An arginine on one of the target's strands stands out at this site, with side chains from two binder helices and the loop between them gathered around it. Nearby lie a polar loop, several other charged residues and a leucine-rich helix. The target is a DUF2845 domain-containing protein from an unclassified Alteromonas, possibly just one domain of it.

Target sequence: MRIRKSLFLALTFLLSTATSANGLRCGTKLVLEGESTYDVIQKCGQPDSQEDFGFIRKRDDYVKVTRYIYDMGNGKFLRLLDFHNGKLIKIADGPRQ

The starting design, a 74-residue minibinder: SLEYNFKKMLKNPELSSLYRLVVRLQNKAYRKTKEELKREGASEEEIEQLRKHNRKKIKKTKLFFIAAYLALQQ

Predicted structure:
Amino acid sequence: MRIRKSLFLALTFLLSTATSANGLRCGTKLVLEGESTYDVIQKCGQPDSQEDFGFIRKRDDYVKVTRYIYDMGNGKFLRLLDFHNGKLIKIADGPRQ
Amino acid sequence: SLEYNFKKMLKNPELSSLYRLVVRLQNKAYRKTKEELKREGASEEEIEQLRKHNRKKIKKTKLFFIAAYLALQQ
């Protein structure tokens, strides 16, 4: 019972991240999933905005969730970078600007 | 062995279907990003870094499904 609930939650998370872009190019620098907020800022600069979603429960721990939003310019989609405990886990498109 | 348990996991139709779906989604996302980076002028080295990252994600997916199979055997 408990193992199957854990597997279901882990599978749901895996499916959610399976559609993530693998990386994002900022100028001449490539950002990959797994990089820290520090590394991302060094490559891409400060985000145009950020959202602090607070903490979410993960097993026996809490995970801090933050989203950086980058405006990539004229007519391009916003880029949404989701971090868990300061580690980049997902890169996705937001609304077009 | 890892390959032995992977082959046994693939015999489970539900696990096999989910495994294939996740890998298909990961590869689709990778191909889209690769084409975007190429249009933005990414170097061959940057594209290779992206490919290696995707292969690592697929390996983690394989390991997850093997672990799930073994856990369900308990």

All structures and outcomes here are computed predictions, with no affinity measurements behind them. Each step makes one or two substitutions in the reference, meaning the best binder so far, and is compared with it.

## Step 1: A29M and A42W

Binder A29, in helix 2, rests against target T19, and A42, in the following loop, touches target R25. What happens when both alanines grow?

Result: The variant ranks far worse and cannot be reliably placed on the target. Crowding is plausible, though either substitution could be responsible.

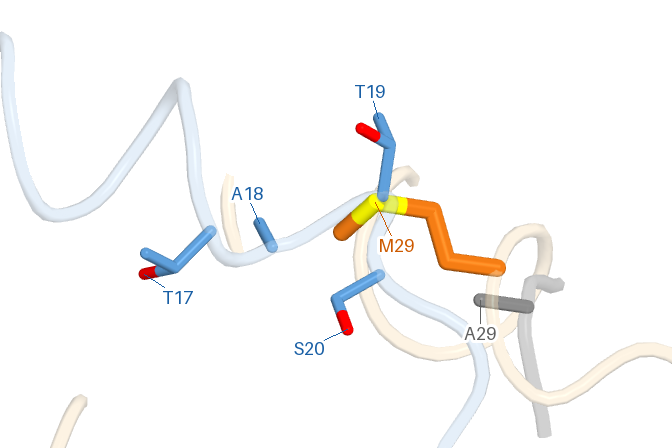
A29M overlaid on the reference pose, with the old side chain gray, the new one orange and target T17, A18, T19 and S20 blue. Only one of the repeated predictions is pictured each time, with dashes for its possible hydrogen bonds; the text goes by what most predictions agree on, which may be fewer bonds.

## Step 2: Y30N and L37A

In helix 2, binder Y30 grazes target N22, while L37 lies against target R25. How do smaller side chains fare?

Result: The predicted effect is strongly negative, and no dependable pose emerges. Alanine may leave target R25 poorly supported, or losing the tyrosine may unsettle the binder itself.

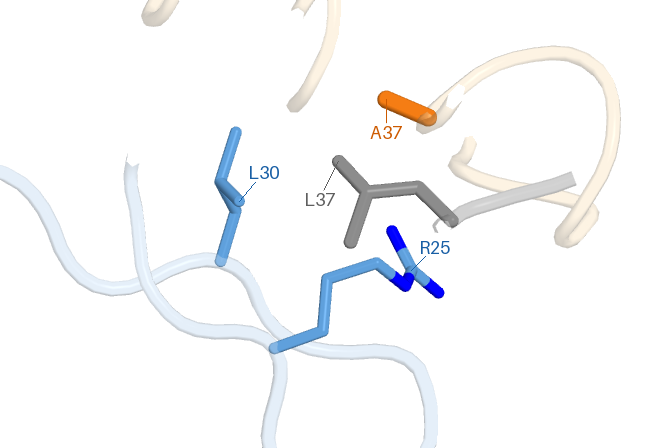
L37A beside target R25 and L30.

## Step 3: A71E

Binder A71, near the end of helix 3, only brushes target I3. Does a negative charge matter here?

Result: The design ranks about the same and is not kept. Binder E71 finds no lasting partner; elsewhere, F64 gains target L7 and L18 loses target L11. Position 71 seems peripheral.

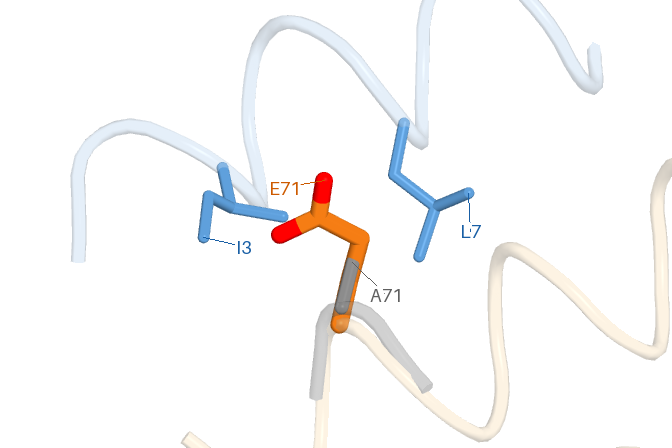
A71E near target I3 and L7.

## Step 4: K32E

Binder K32, in helix 2, forms a salt bridge with target D93. What does reversing its charge do?

Result: The modelled interaction gets much weaker, leaving the binder's placement uncertain. The likely problem is repulsion, since the substitution brings one carboxylate toward another.

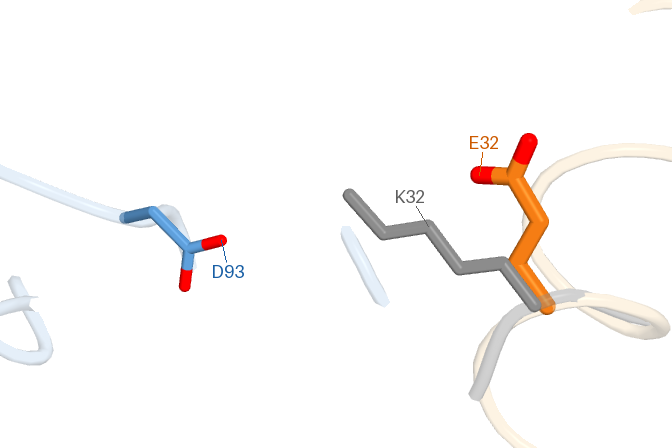
K32E with target D93.

## Step 5: L25R and A42S

Binder L25, in helix 2, covers target A18, and A42 meets target R25. Do these spots suit polar side chains?

Result: This pair ranks far worse, with no convincing arrangement of the complex. Burying arginine's charge against an alanine is probably costly, although the serine's share is unknown.

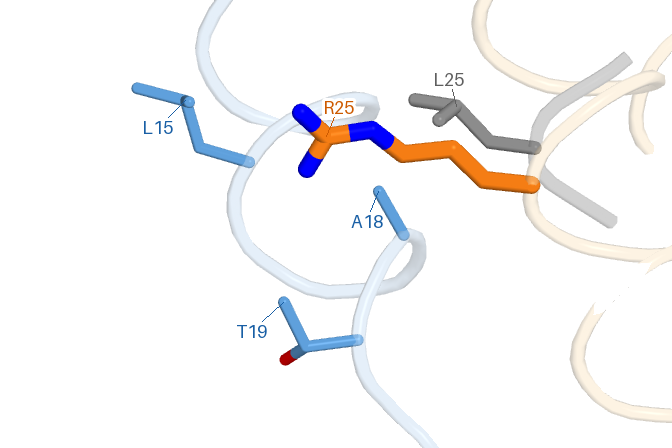
L25R among target L15, A18 and T19.

## Step 6: N12H and E36R

Binder N12 sits in a loop without steady target contact. In helix 2, E36 pairs with target R79 but lies close to the like charge of target D93. What do histidine and arginine bring?

Result: The predicted effect is positive, and both substitutions enter the reference. Binder R36 now forms a salt bridge with target D93, while sitting near positive target R79. Apparently the aspartate makes the better partner. Binder H12 still has no steady contact, so R36 is the likelier contributor, but this step does not isolate it.

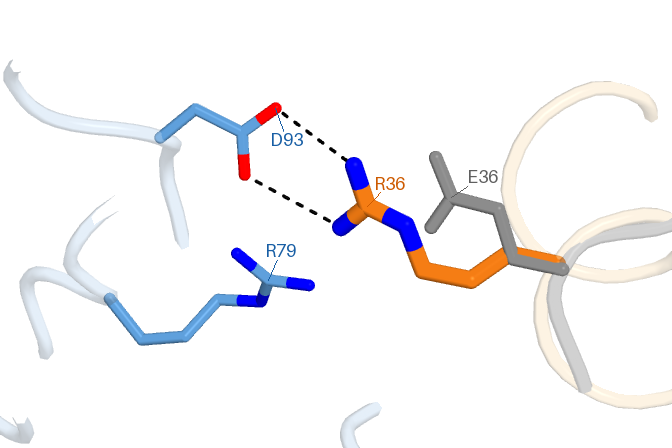
E36R alongside target R79 and D93.

## Step 7: F64L

Binder F64, in helix 3, leans on A10 and L14 of the target helix. Does its aromatic ring matter?

Result: The modelled interaction is essentially unchanged, and F64 stays. Leucine touches target A10, L11 and L14, and binder T61 also settles against target L14. A smaller hydrophobic side chain appears sufficient.

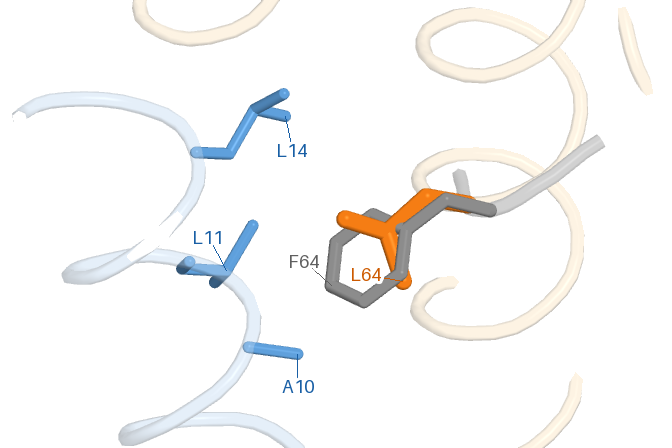
F64L facing target A10, L11 and L14.

## Step 8: R36E and E46N

Binder R36 pairs with target D93 near target R79. In helix 3, E46 forms a salt bridge with target R25 and touches target L30. What if position 36 returns to glutamate while 46 becomes asparagine?

Result: The design ranks far worse, and its pose is unresolved. The starting design accommodates E36, so the reversal alone seems an incomplete explanation; the short asparagine may also give up useful contact.

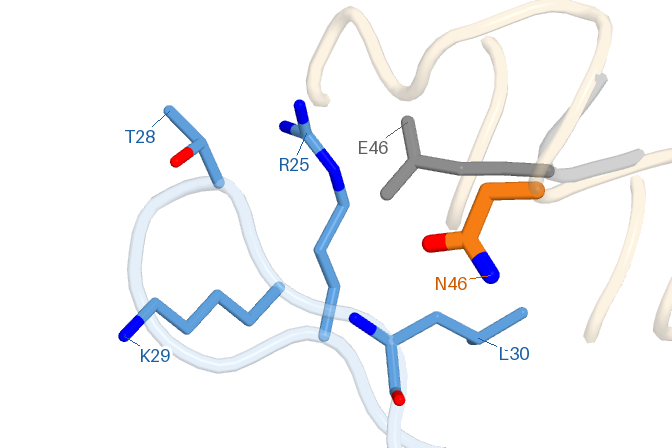
E46N overlaid on the reference pose, near target R25, T28, K29 and L30.

## Step 9: E46M

Binder E46 lies against target R25 and L30, pairing its charge with the arginine's. What happens with a long, uncharged side chain there?

Result: The modelled interaction gets stronger, and M46 joins the reference. It keeps contact with target R25 and L30 and adds target T28 and K29. Binder T33 moves from target G23 to a hydrogen bond with the backbone of target A21, and binder E40 trades a backbone hydrogen bond to target R25 for close contact with it. Flexible methionine probably covers enough nonpolar surface to outweigh the lost salt bridge.

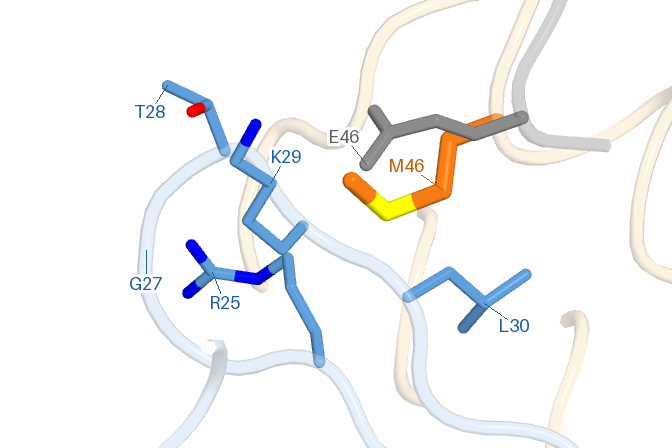
E46M with target R25, G27, T28, K29 and L30.

## Step 10: L50F

Binder L50, in helix 3, sits against N22 of the target loop. Is there room for phenylalanine?

Result: The predicted effect is sharply negative, with no trustworthy pose. The rigid ring is probably too bulky for the space beside this loop.

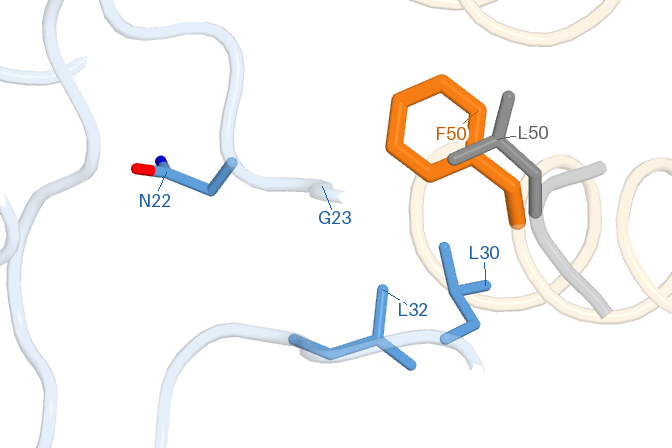
L50F near target N22, G23, L30 and L32.

## Step 11: Y30M and R36F

Binder Y30 skims target N22, while R36 lies along target R79 and pairs with target D93. How do two nonpolar replacements compare?

Result: They rank far worse, and the binder finds no clear placement. Phenylalanine cannot form the salt bridge, a plausible cause, but Y30M may contribute too.

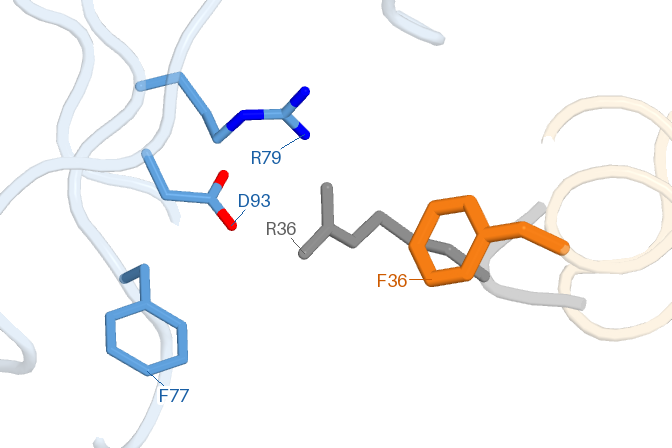
R36F beside target F77, R79 and D93.

## Step 12: A71K and L72A

At the tip of helix 3, binder A71 lightly touches target I3, and L72 contacts target L7. What follows from adding a charge and trimming the leucine?

Result: The predicted effect is neutral, so the reference stands. Neither new residue holds a steady target contact, suggesting that this tip contributes little.

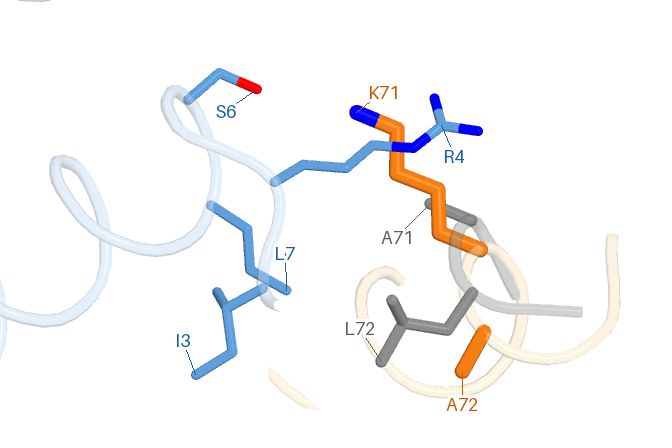
L72A and A71K near target I3, R4, S6 and L7.

## Step 13: R36K

Binder R36 bridges to target D93 and rests against target R79. Is lysine, with the same charge, equivalent?

Result: The modelled interaction gets much weaker. Binder K36 still pairs with target D93 and remains near target R79, but no longer rests against it. Binder K32 loses its salt bridge, L25 loses target A18, and T33 shifts its hydrogen bond to the backbone of target N22, while binder E40 gains bonds to target R25 and R79. Arginine's reach and flat guanidinium group may support a fit that charge alone cannot.

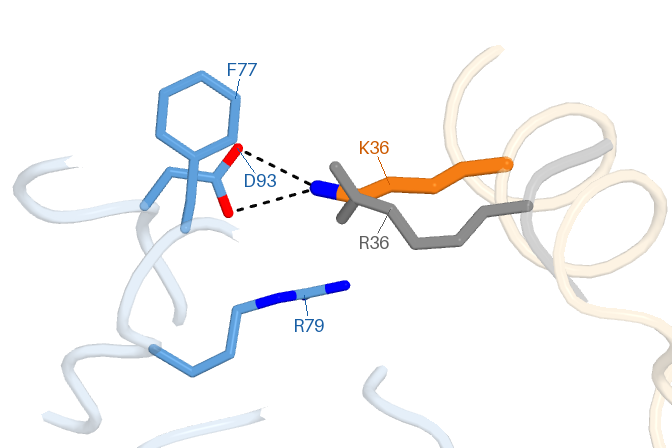
R36K with target F77, R79 and D93.

## Step 14: L50K and T61N

Along helix 3, binder L50 meets target N22, and T61 just reaches target L14. What does more polarity do here?

Result: The variant ranks far worse, without a reliable pose. Partly burying a lysine could be expensive, but its effect cannot be separated from the asparagine's.

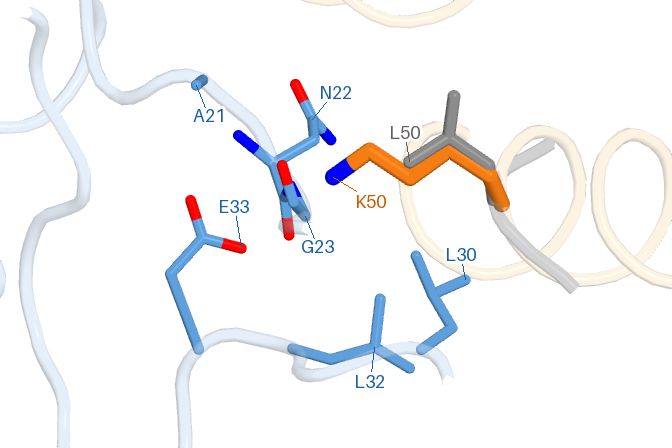
L50K overlaid on the reference pose, near target N22, L30, L32 and E33.

## Step 15: T33M

Binder T33, in helix 2, nestles against target A21 and hydrogen-bonds to its backbone. How does methionine fare in its place?

Result: A large negative effect is predicted, and the binder shifts. Its M33 meets target G23 and L24, and new contacts form with target L7, F13 and L14, but binder V22, Q26 and A29 lose target L15, A18 and T19, respectively. The longer side chain, lacking a hydroxyl, probably pushes helix 2 out of register.

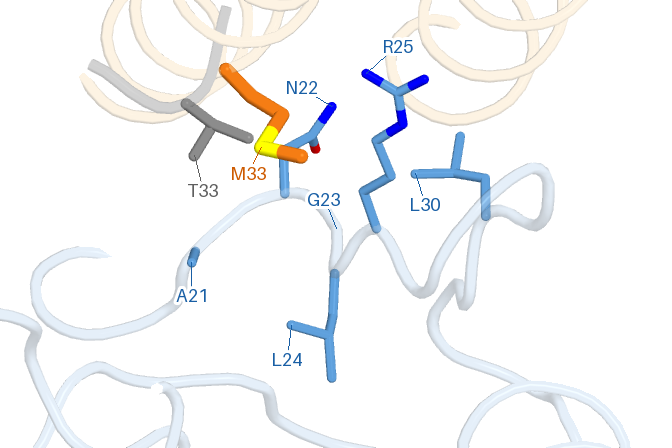
T33M beside target A21, N22, G23 and L24.

## Step 16: L25F and F64Y

Binder L25 contacts target A18 and T19, while F64 covers target A10, L11 and L14. What do a new ring and a new hydroxyl change?

Result: The design ranks far worse and adopts a shifted pose. Binder F25 moves to target L14, and Y64 touches target F13 and hydrogen-bonds to the backbone of target L9. Binder V22, Q26 and A29 again lose contacts. Either substitution may disrupt the original fit by more than the new contacts repay.

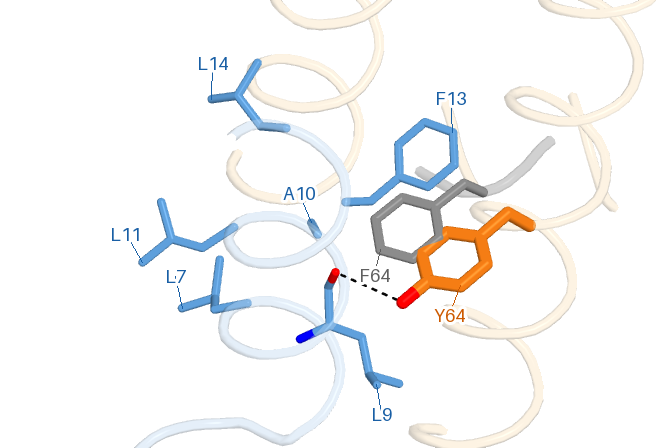
F64Y among target L9, A10, L11, F13 and L14.

## Step 17: K32I and L50V

Binder K32 pairs with target D93, and L50 touches target N22. What happens with branched, nonpolar replacements at both?

Result: The ranking hardly moves, and neither is kept. Binder I32 has no steady partner, V50 touches target N22 and L30, and T33 switches from target A21 to N22. Unless valine compensates for its loss, the K32 salt bridge looks dispensable, which supports repulsion as the explanation for K32E.

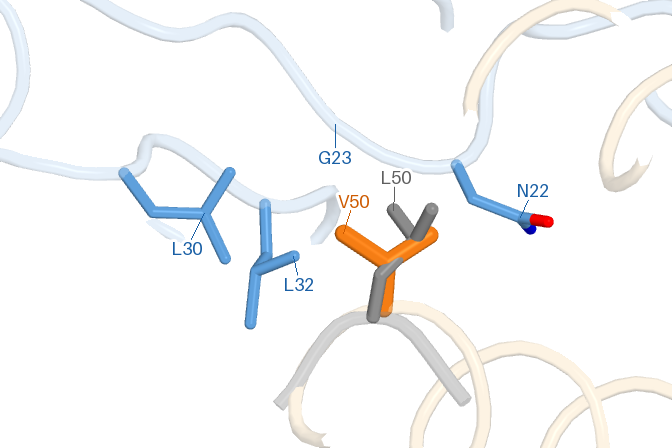
L50V near target N22, G23, L30 and L32.

## Step 18: L25S and Q49L

Binder L25 lies over target A18 and T19, and Q49, in helix 3, grazes target L30. What comes of removing one leucine and adding another?

Result: The modelled interaction becomes far weaker. Binder S25 only skims target L15, A18 and T19, and L49 makes faint contact with target L30 and L32. Binder V22 loses target L14, and T33 moves from target A21 to N22 and G23. Serine probably leaves a gap, though Q49L may share responsibility.

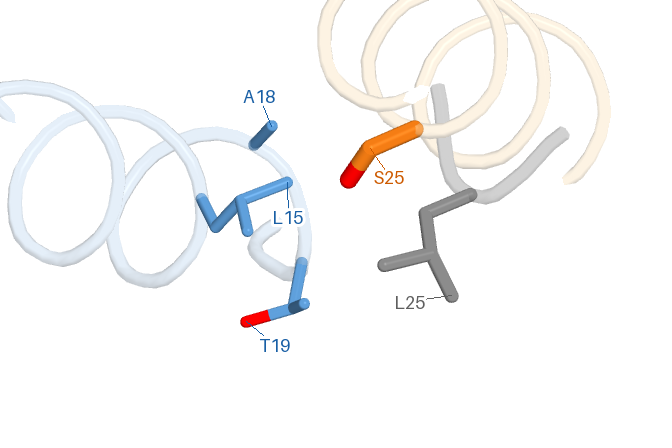
L25S facing target L15, A18 and T19.

## The final design

The best design is the reference from step 9, carrying N12H, E36R and E46M. It ranks far better than the start, and its interface is predicted with confidence.

Final sequence: SLEYNFKKMLKHPELSSLYRLVVRLQNKAYRKTKERLKREGASEEMIEQLRKHNRKKIKKTKLFFIAAYLALQQ

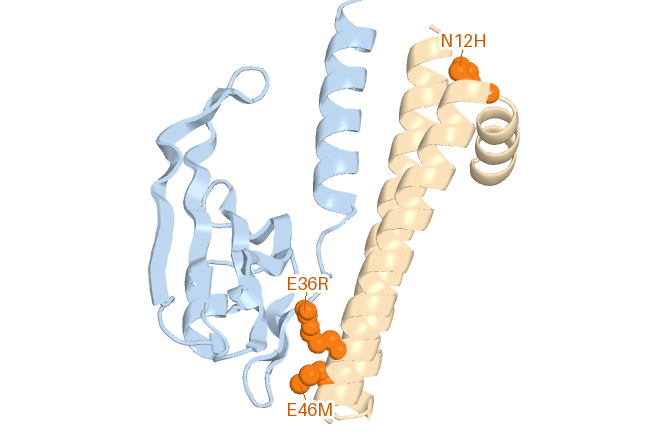
The final complex, with the target pale blue, the binder pale orange and the side chains from N12H, E36R and E46M as orange spheres.

## What this target wants

The predictions favor arginine at binder position 36, pairing with target D93 and lying along target R79, and methionine at 46, spread across target R25, T28, K29 and L30. Against the target loop, they favor modest size: a hydrogen-bonding threonine at binder position 33 and leucine, or perhaps valine, at 50.

Along the target helix, the modelled interface uses a hydrophobic binder face that includes V22, L25 and either phenylalanine or leucine at 64. Binder L25, A29, Y30, L37 and A42 look worth preserving, although that evidence comes only from paired substitutions. Positions 71 and 72 appear tolerant.

The predictions disfavor glutamate at binder position 32, lysine in place of arginine at 36, and extra bulk at 33 or 50.